# A nanobody against the GGDEF domain-containing protein of Caldifermentibacillus hisashii

The target is a GGDEF domain-containing protein from the bacterium Caldifermentibacillus hisashii, shown here as a sequence that may be one domain of the whole protein. GGDEF domains are best known for making the bacterial second messenger cyclic di-GMP. The binder is a nanobody of 113 residues. All structures and outcomes below are computed predictions, and no experiment has tested them.

Target sequence: MMLDIDYFKSINDQYGHQSGNEILIQMSDLLREIVGNRGTLTRYGGEEFIIILPDVKKEEAIQMGESIRQTIENFSFYMHDNLADERKTISTKITVSIGVASAPADTDNAISLIRYADRALYLGAKRVGRNKVAEKSFLAI

Starting nanobody: DVQLVESGGGLVQPGGSLRLSCAASESIIRIDAMAWYRQGPGEQRELVAVITRRGRLNYADSVKGRFTISRDNAKNMVYLLMSNLRPEDTAVYYCNRLLGGPWGQGTQVTVSS

Backbone model:
Amino acid sequence: MMLDIDYFKSINDQYGHQSGNEILIQMSDLLREIVGNRGTLTRYGGEEFIIILPDVKKEEAIQMGESIRQTIENFSFYMHDNLADERKTISTKITVSIGVASAPADTDNAISLIRYADRALYLGAKRVGRNKVAEKSFLAI
Amino acid sequence: DVQLVESGGGLVQPGGSLRLSCAASESIIRIDAMAWYRQGPGEQRELVAVITRRGRLNYADSVKGRFTISRDNAKNMVYLLMSNLRPEDTAVYYCNRLLGGPWGQGTQVTVSS
């Protein structure tokens, strides 16, 4: 799975990069708790995470992705308004978009698997409203 | 493999309460995020409540303030306390890891007058 925090740039723009880092730390901690020993969590970029689930079929991976998305949507995240004179704790809601790819259903090699998950994330979730789990089968051409 | 057995369902009147129980092998409840799901007739299974490994709690909007998930590590049990039950809460309730494996039979909850 490829996971990206929705509207992360807006958090940085409104509250500062330090507030964005507070969200990333909490997201990493939450995702590590969720994934546990079921798989591997890796940070792929500034606001992107990769979750690798061995021995999981595509349909199950999609259901697991939806469980992750709903869990994150329902958690409260906390940050400080680092652009204000007064340090103030703000409770906020964060959503994520998730792209799912599976071997052998989508591809038979590890490099392509990441690329397919990233493409599913971009085309199937981020471009069509975010806060969704998407998979490759939506690609017509 | 871990086995999960749901119990405590039944028929209850609107506004009533039930406590569901989930018995599991010792290692799974202590080390993984655990969840309750439900599936109504002709519906998709939906996530209802989560308790993380470190005890953080999470609920679907439809049940916030009415349902409580808890864990007893000494007894290897996960519970769902359901209060102020409504007819739309009628479903088969399932316990699993949040990133789950095989599903059990579940426990039926029916809210009807």

Numbering runs sequentially along each chain, so nanobody positions do not follow an antibody numbering scheme.

## The site and the starting interface

The site on the target is built mostly from two helical stretches. One runs through Leu30, Glu33, Ile34 and Val35; the other runs from Glu60 through Gln63, Met64, Ser67, Ile68, Gln70 and Thr71 to Asn74. Loop residues Gly36, Asn37, Arg38, Phe75, Ser76 and Lys93 complete it. The surface is mixed: a greasy patch around Ile34, Val35, Met64 and Ile68, acidic groups at Asp29 and Glu33, and an exposed aromatic ring at Phe75.

In the starting model, CDR3 of the nanobody covers the greasy patch with Leu98 and Leu99. CDR2 lies over the acidic side, where Arg54 and Arg56 both form salt bridges with target Asp29 and Glu33, and Thr52 hydrogen-bonds to Glu33. Asn58, also in CDR2, reaches the backbone of Thr71 and Asn74 and touches Phe75. From the framework, Tyr37 hydrogen-bonds to Ser67 and Leu47 rests against Gln70.

Each mutant below is compared with the template, meaning the best design so far.

## R53F

This edit replaces a CDR2 arginine with phenylalanine, and the calculation rates the mutant level with the template, which stays as it is. Arg53 makes only slight contact with target Glu33, whereas Phe53 lies firmly against it. Meanwhile the neighboring Arg54 loses its salt bridge with the same glutamate. The added contact and the lost charge pairing may roughly cancel, since an aromatic ring cannot neutralize an acid.

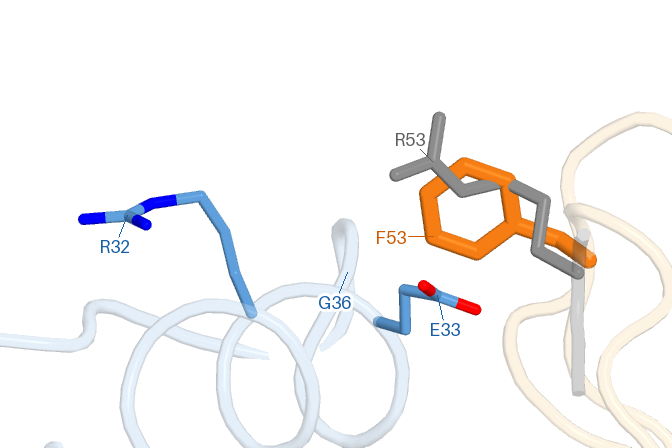
Close-up of R53F near target Arg32, Glu33 and Gly36, with the old side chain in gray, the new one in orange and the target's residues in blue. Throughout, dashed lines are the polar contacts of just the one model drawn; some don't hold up in repeat predictions, and the text doesn't count them.

## R54S

Next door in CDR2, arginine gives way to the much smaller, uncharged serine. The calculation sees no real difference, and the template is kept. Arg54 bridges to target Asp29 and Glu33; Ser54 keeps only a hydrogen bond to Glu33, and nearby Arg56 loses its own salt bridge with Asp29. That so much charge pairing can go at no predicted cost suggests that these exposed salt bridges add little net stability here.

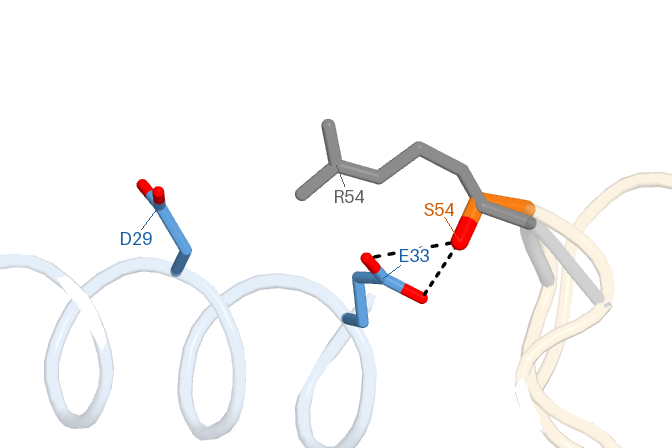
Close-up of R54S beside target Asp29 and Glu33.

## G101A

Here a CDR3 glycine gains a single methyl group, and the result is again a tie by the calculation, so the template does not change. Gly101 sits at the edge of target Glu60, and Ala101 makes fuller contact with it. A methyl group offers an acidic side chain little beyond bulk, which may be why the extra contact earns nothing.

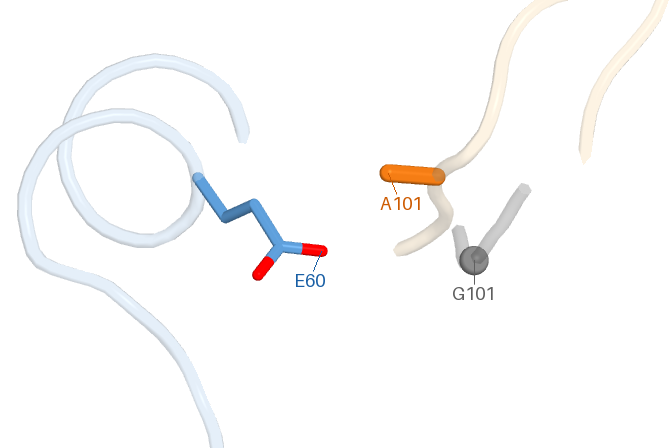
Close-up of G101A beside target Glu60.

## I29A

This edit trims a CDR1 isoleucine to alanine. The mutant is favored by the calculation and becomes the new template. Neither side chain has a steady contact with the target, so any benefit must be indirect. Elsewhere in CDR1, Asp32 now rests against target Gly36 and hydrogen-bonds to the backbone of Asn37, while Leu99 loses a backbone hydrogen bond to Arg38. The smaller side chain may let CDR1 settle differently, but the contacts alone do not establish this.

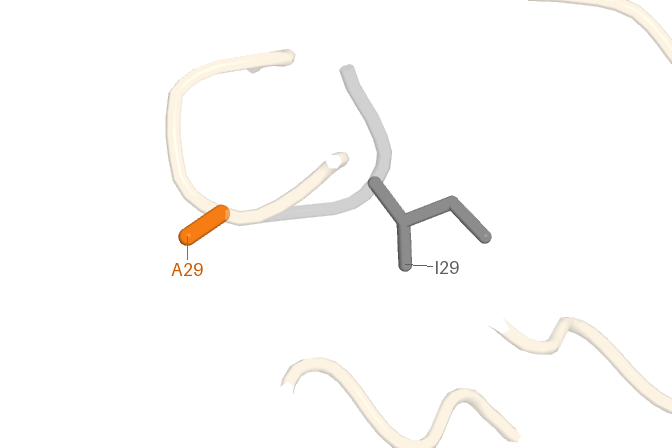
Close-up of I29A, with the old binder laid onto the new pose and no target residue close enough to be drawn.

## D32Y

The edit swaps the CDR1 aspartate for a large aromatic tyrosine, and it is disfavored by the calculation; the template, with Ala29, stands. Asp32 sits against target Gly36 and hydrogen-bonds to the backbone of Asn37. Tyr32 gives up both contacts and lies against Arg38 instead. The likely problem is the loss of a compact, charged hydrogen-bonding group that suits this polar loop.

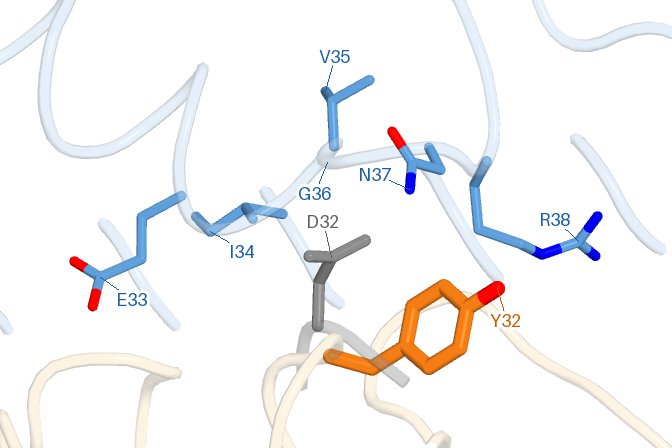
Close-up of D32Y near target Glu33, Ile34, Val35, Gly36, Asn37 and Arg38.

## R54H

Position 54 in CDR2 now changes from arginine to histidine, a shorter side chain with a weaker claim to positive charge. The calculation disfavors this mutant, and the template is retained. His54 still rests against target Glu33, but the salt bridge with Asp29 is gone. Arg56 also loses its bridge to Asp29, and Asp32 drops its contacts with Gly36 and Asn37. With changes spread this widely, the result cannot be pinned on the histidine's own contacts.

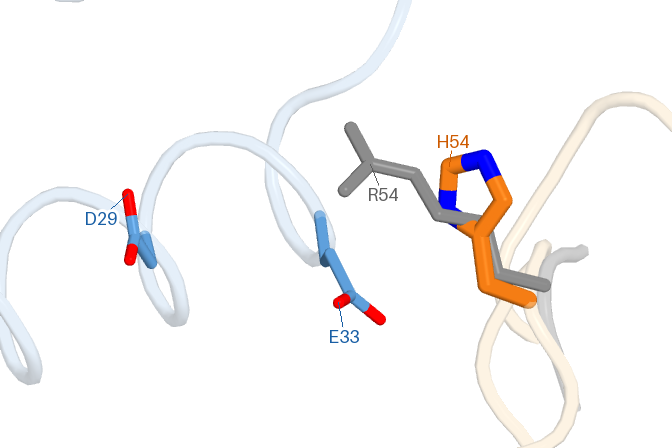
Close-up of R54H beside target Asp29 and Glu33.

## L98E

In CDR3, a greasy leucine becomes a negatively charged glutamate. This mutant is disfavored by the calculation, so the template carries on unchanged. Leu98 lies against target Ile34 and Ser67. Glu98 stays against Ile34, adds contact with Thr71, and gains hydrogen bonds: one from its backbone to Ser67 and another to Thr71. More contacts therefore accompany a poorer prediction, probably because a charged group pays heavily to sit against a nonpolar residue such as Ile34. Losses elsewhere, including both Asp32 contacts and the Arg54 bridge to Asp29, may contribute.

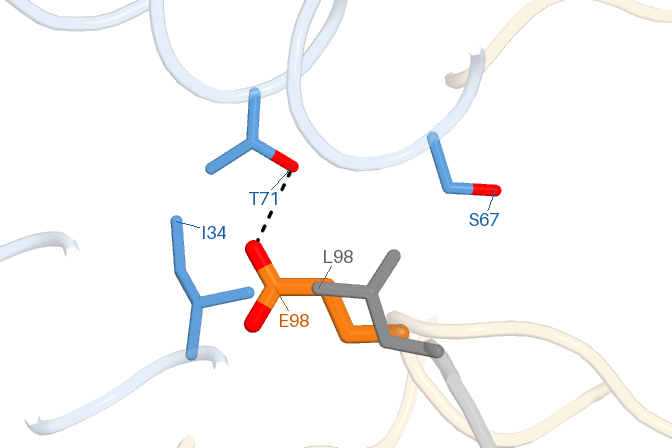
Close-up of L98E near target Ile34, Ser67 and Thr71.

## N58I

This edit turns a polar CDR2 asparagine into the branched, nonpolar isoleucine. The calculation favors it, and the mutant takes over as the template. Asn58 hydrogen-bonds to the backbone of target Thr71 and touches Thr71 and Asn74. Ile58 gives up the hydrogen bond, keeps both contacts and adds Phe75. A nonpolar side chain is a natural partner for that aromatic ring, and the gain appears to outweigh the lost polar contact.

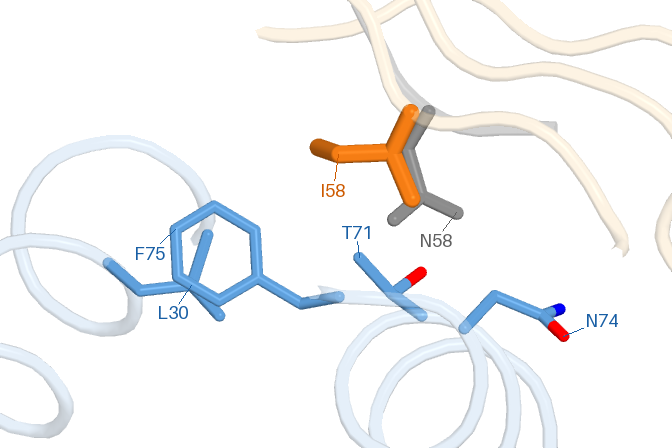
Close-up of N58I near target Leu30, Thr71, Asn74 and Phe75.

## L98T

CDR3 position 98 changes again, this time from leucine to the smaller, partly polar threonine. The outcome is disfavored by the calculation, and the template with Ala29 and Ile58 remains. The backbone hydrogen bond to target Ser67 survives, but the side chain no longer lies against Ile34 and Ser67. Leu99 gains contact with Val35, while Ile58 loses Thr71. The simplest inference is that threonine offers too little nonpolar surface here.

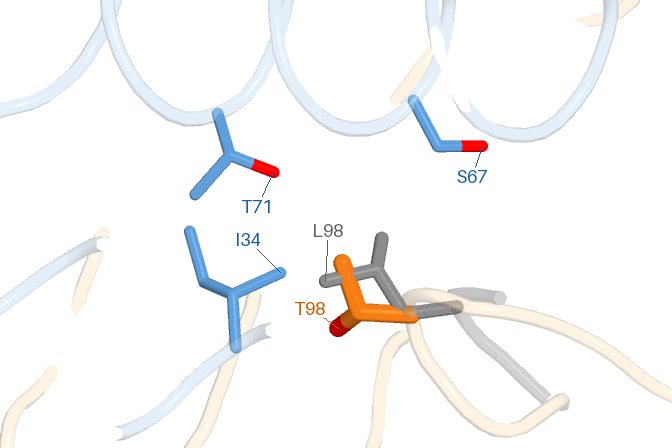
Close-up of L98T near target Ile34, Ser67 and Thr71.

## R54H with Ile58 in place

The same arginine-to-histidine edit in CDR2 is now made on the newer template. This time the calculation calls it even, and the template stays put. Arg54 rests against target Glu33 and forms a salt bridge with it; His54 makes only marginal contact. Leu99 picks up Val35, which may offset part of the loss. The effect of histidine at this position evidently depends on its surroundings, so neither result should be read alone.

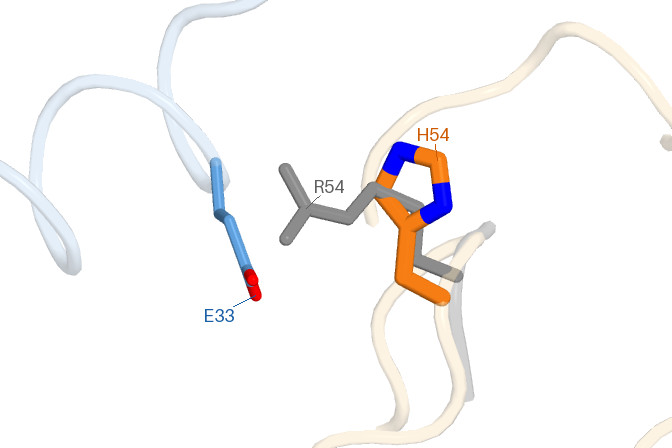
Close-up of R54H beside target Glu33, with Ile58 present in the binder.

## I58S

Position 58 in CDR2 goes from isoleucine to small, polar serine. The calculation disfavors the mutant, leaving the template as it was. Ser58 recovers a hydrogen bond to the backbone of target Thr71 but loses the packing against Thr71, Asn74 and Phe75. Other binder residues gain contacts: Val50 with Thr71, Arg56 with Leu30, and Arg54 through a backbone hydrogen bond to Glu33. These do not make up the difference, which is consistent with nonpolar bulk mattering more at position 58 than a hydrogen bond.

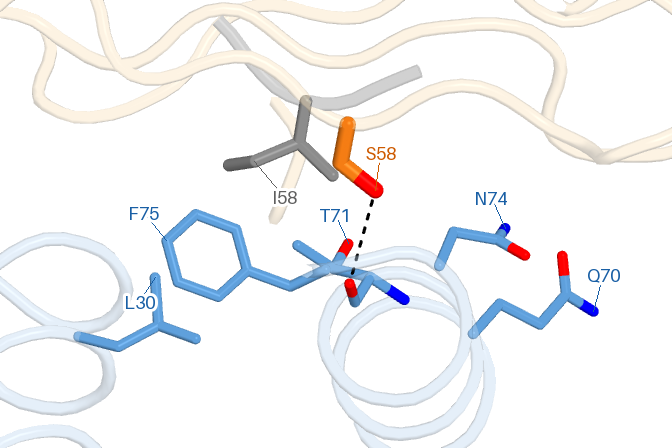
Close-up of I58S near target Leu30, Gln70, Thr71, Asn74 and Phe75.

## Y59W

The edit exchanges one large CDR2 aromatic for another, tyrosine for tryptophan. By the calculation the two are equivalent, and the template is not replaced. Both side chains only graze target Asn74. Leu99 shifts its contact from Ile34 to Val35, a swap within the same greasy patch. With so little of residue 59 at the interface, a neutral result is unsurprising.

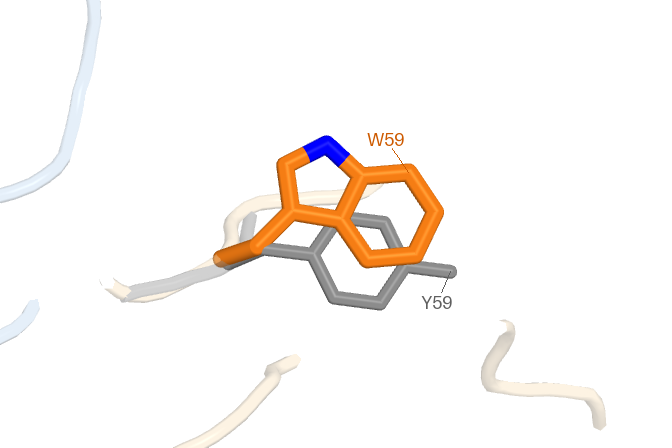
Close-up of Y59W, where no target residue is close enough to be drawn.

## R56G

Here a CDR2 arginine is cut back to glycine, which has no side chain. The calculation registers no clear change, and the template holds. Arg56 lies against target Glu33 and Phe75 and forms a salt bridge with Glu33; Gly56 keeps only a trace of contact with Glu33. Leu99 gains Val35. The arginine's contacts therefore seem to be worth little overall, perhaps because the cost of stripping water from its charge offsets what the salt bridge returns.

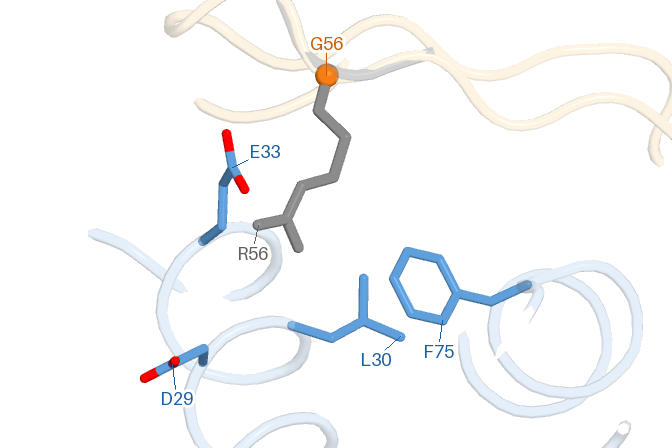
Close-up of R56G near target Asp29, Leu30, Glu33 and Phe75.

## I58Q

At position 58 in CDR2, isoleucine is replaced by glutamine, which is longer and polar. The mutant is strongly disfavored by the calculation, and the template is unchanged. Gln58 still touches target Phe75 but loses Thr71 and Asn74, with no hydrogen bond in return. A flexible polar amide is probably a poor substitute for compact nonpolar bulk at this spot.

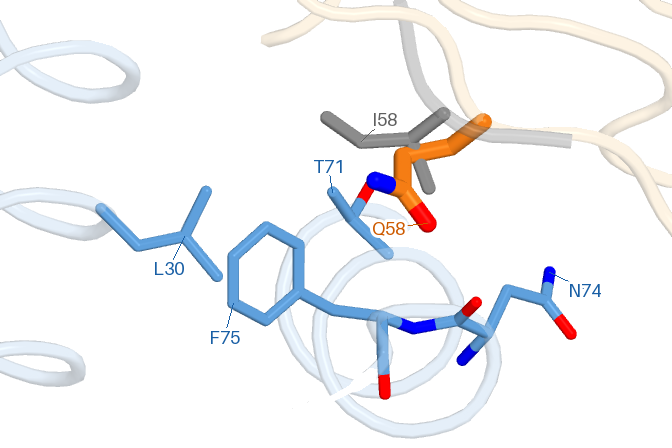
Close-up of I58Q near target Leu30, Thr71, Asn74 and Phe75.

## R56L

This edit replaces the CDR2 arginine with leucine, nonpolar and uncharged. It is favored by the calculation, and the mutant becomes the new template. Leu56 keeps the arginine's contacts with target Glu33 and Phe75 while giving up the salt bridge. Nearby, Leu99 trades Ile34 for Val35, Gly101 gains a backbone hydrogen bond to Glu60, and Ile58 loses Thr71. Since glycine at this position is merely neutral, the likely benefit is leucine's nonpolar surface beside Phe75, not just the removal of charge.

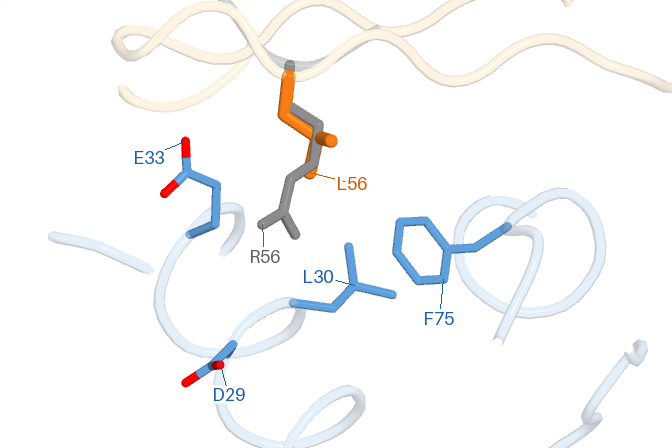
Close-up of R56L near target Asp29, Leu30, Glu33 and Phe75.

## The best design

The R56L mutant is the overall best. It carries I29A, N58I and R56L, and the calculation strongly favors it over the starting nanobody. Its modelled interface is only moderately confident, so individual contacts deserve some caution.

Final nanobody: DVQLVESGGGLVQPGGSLRLSCAASESIARIDAMAWYRQGPGEQRELVAVITRRGLLIYADSVKGRFTISRDNAKNMVYLLMSNLRPEDTAVYYCNRLLGGPWGQGTQVTVSS

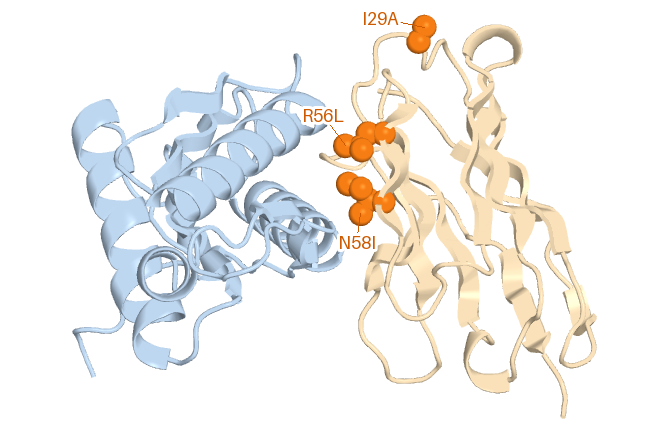
The whole final complex, with the target in pale blue, the binder in pale orange and the side chains that differ from the start as orange spheres.

## What this target wants from a binder

The predictions favor a nonpolar core with selective polar contacts around it. In CDR3, position 98 should stay leucine: it faces target Ile34 and Ser67, and both glutamate and threonine are disfavored there. Leu99 covers Val35, Arg38, Met64 and Ile68 in the final model, but it has not been varied, so its importance is inferred from contacts alone.

In CDR2, position 58 wants compact nonpolar bulk against Asn74 and Phe75. Isoleucine is favored over asparagine, while serine and especially glutamine fare worse than isoleucine. Position 56 follows a similar logic: leucine is favored beside Phe75, whereas arginine and glycine rank about level.

In CDR1, aspartate at position 32 suits the loop at Gly36 and Asn37, and tyrosine does not replace it well. Alanine at position 29 is favored over isoleucine, though for reasons the contacts do not reveal.

Salt bridges to Asp29 and Glu33 look less valuable than they appear. Position 54 tolerates serine in one template, and histidine is disfavored in one and neutral in another, so arginine there is reasonable but not clearly essential. Positions 53, 59 and 101 offer little leverage in the single edits tried.

What to avoid is polar or charged replacement at the nonpolar contacts, and trusting a higher number of contacts as a sign of better predicted binding. Binder Arg97 remains close to target Arg38, a like-charge pairing that is untested and worth examining next.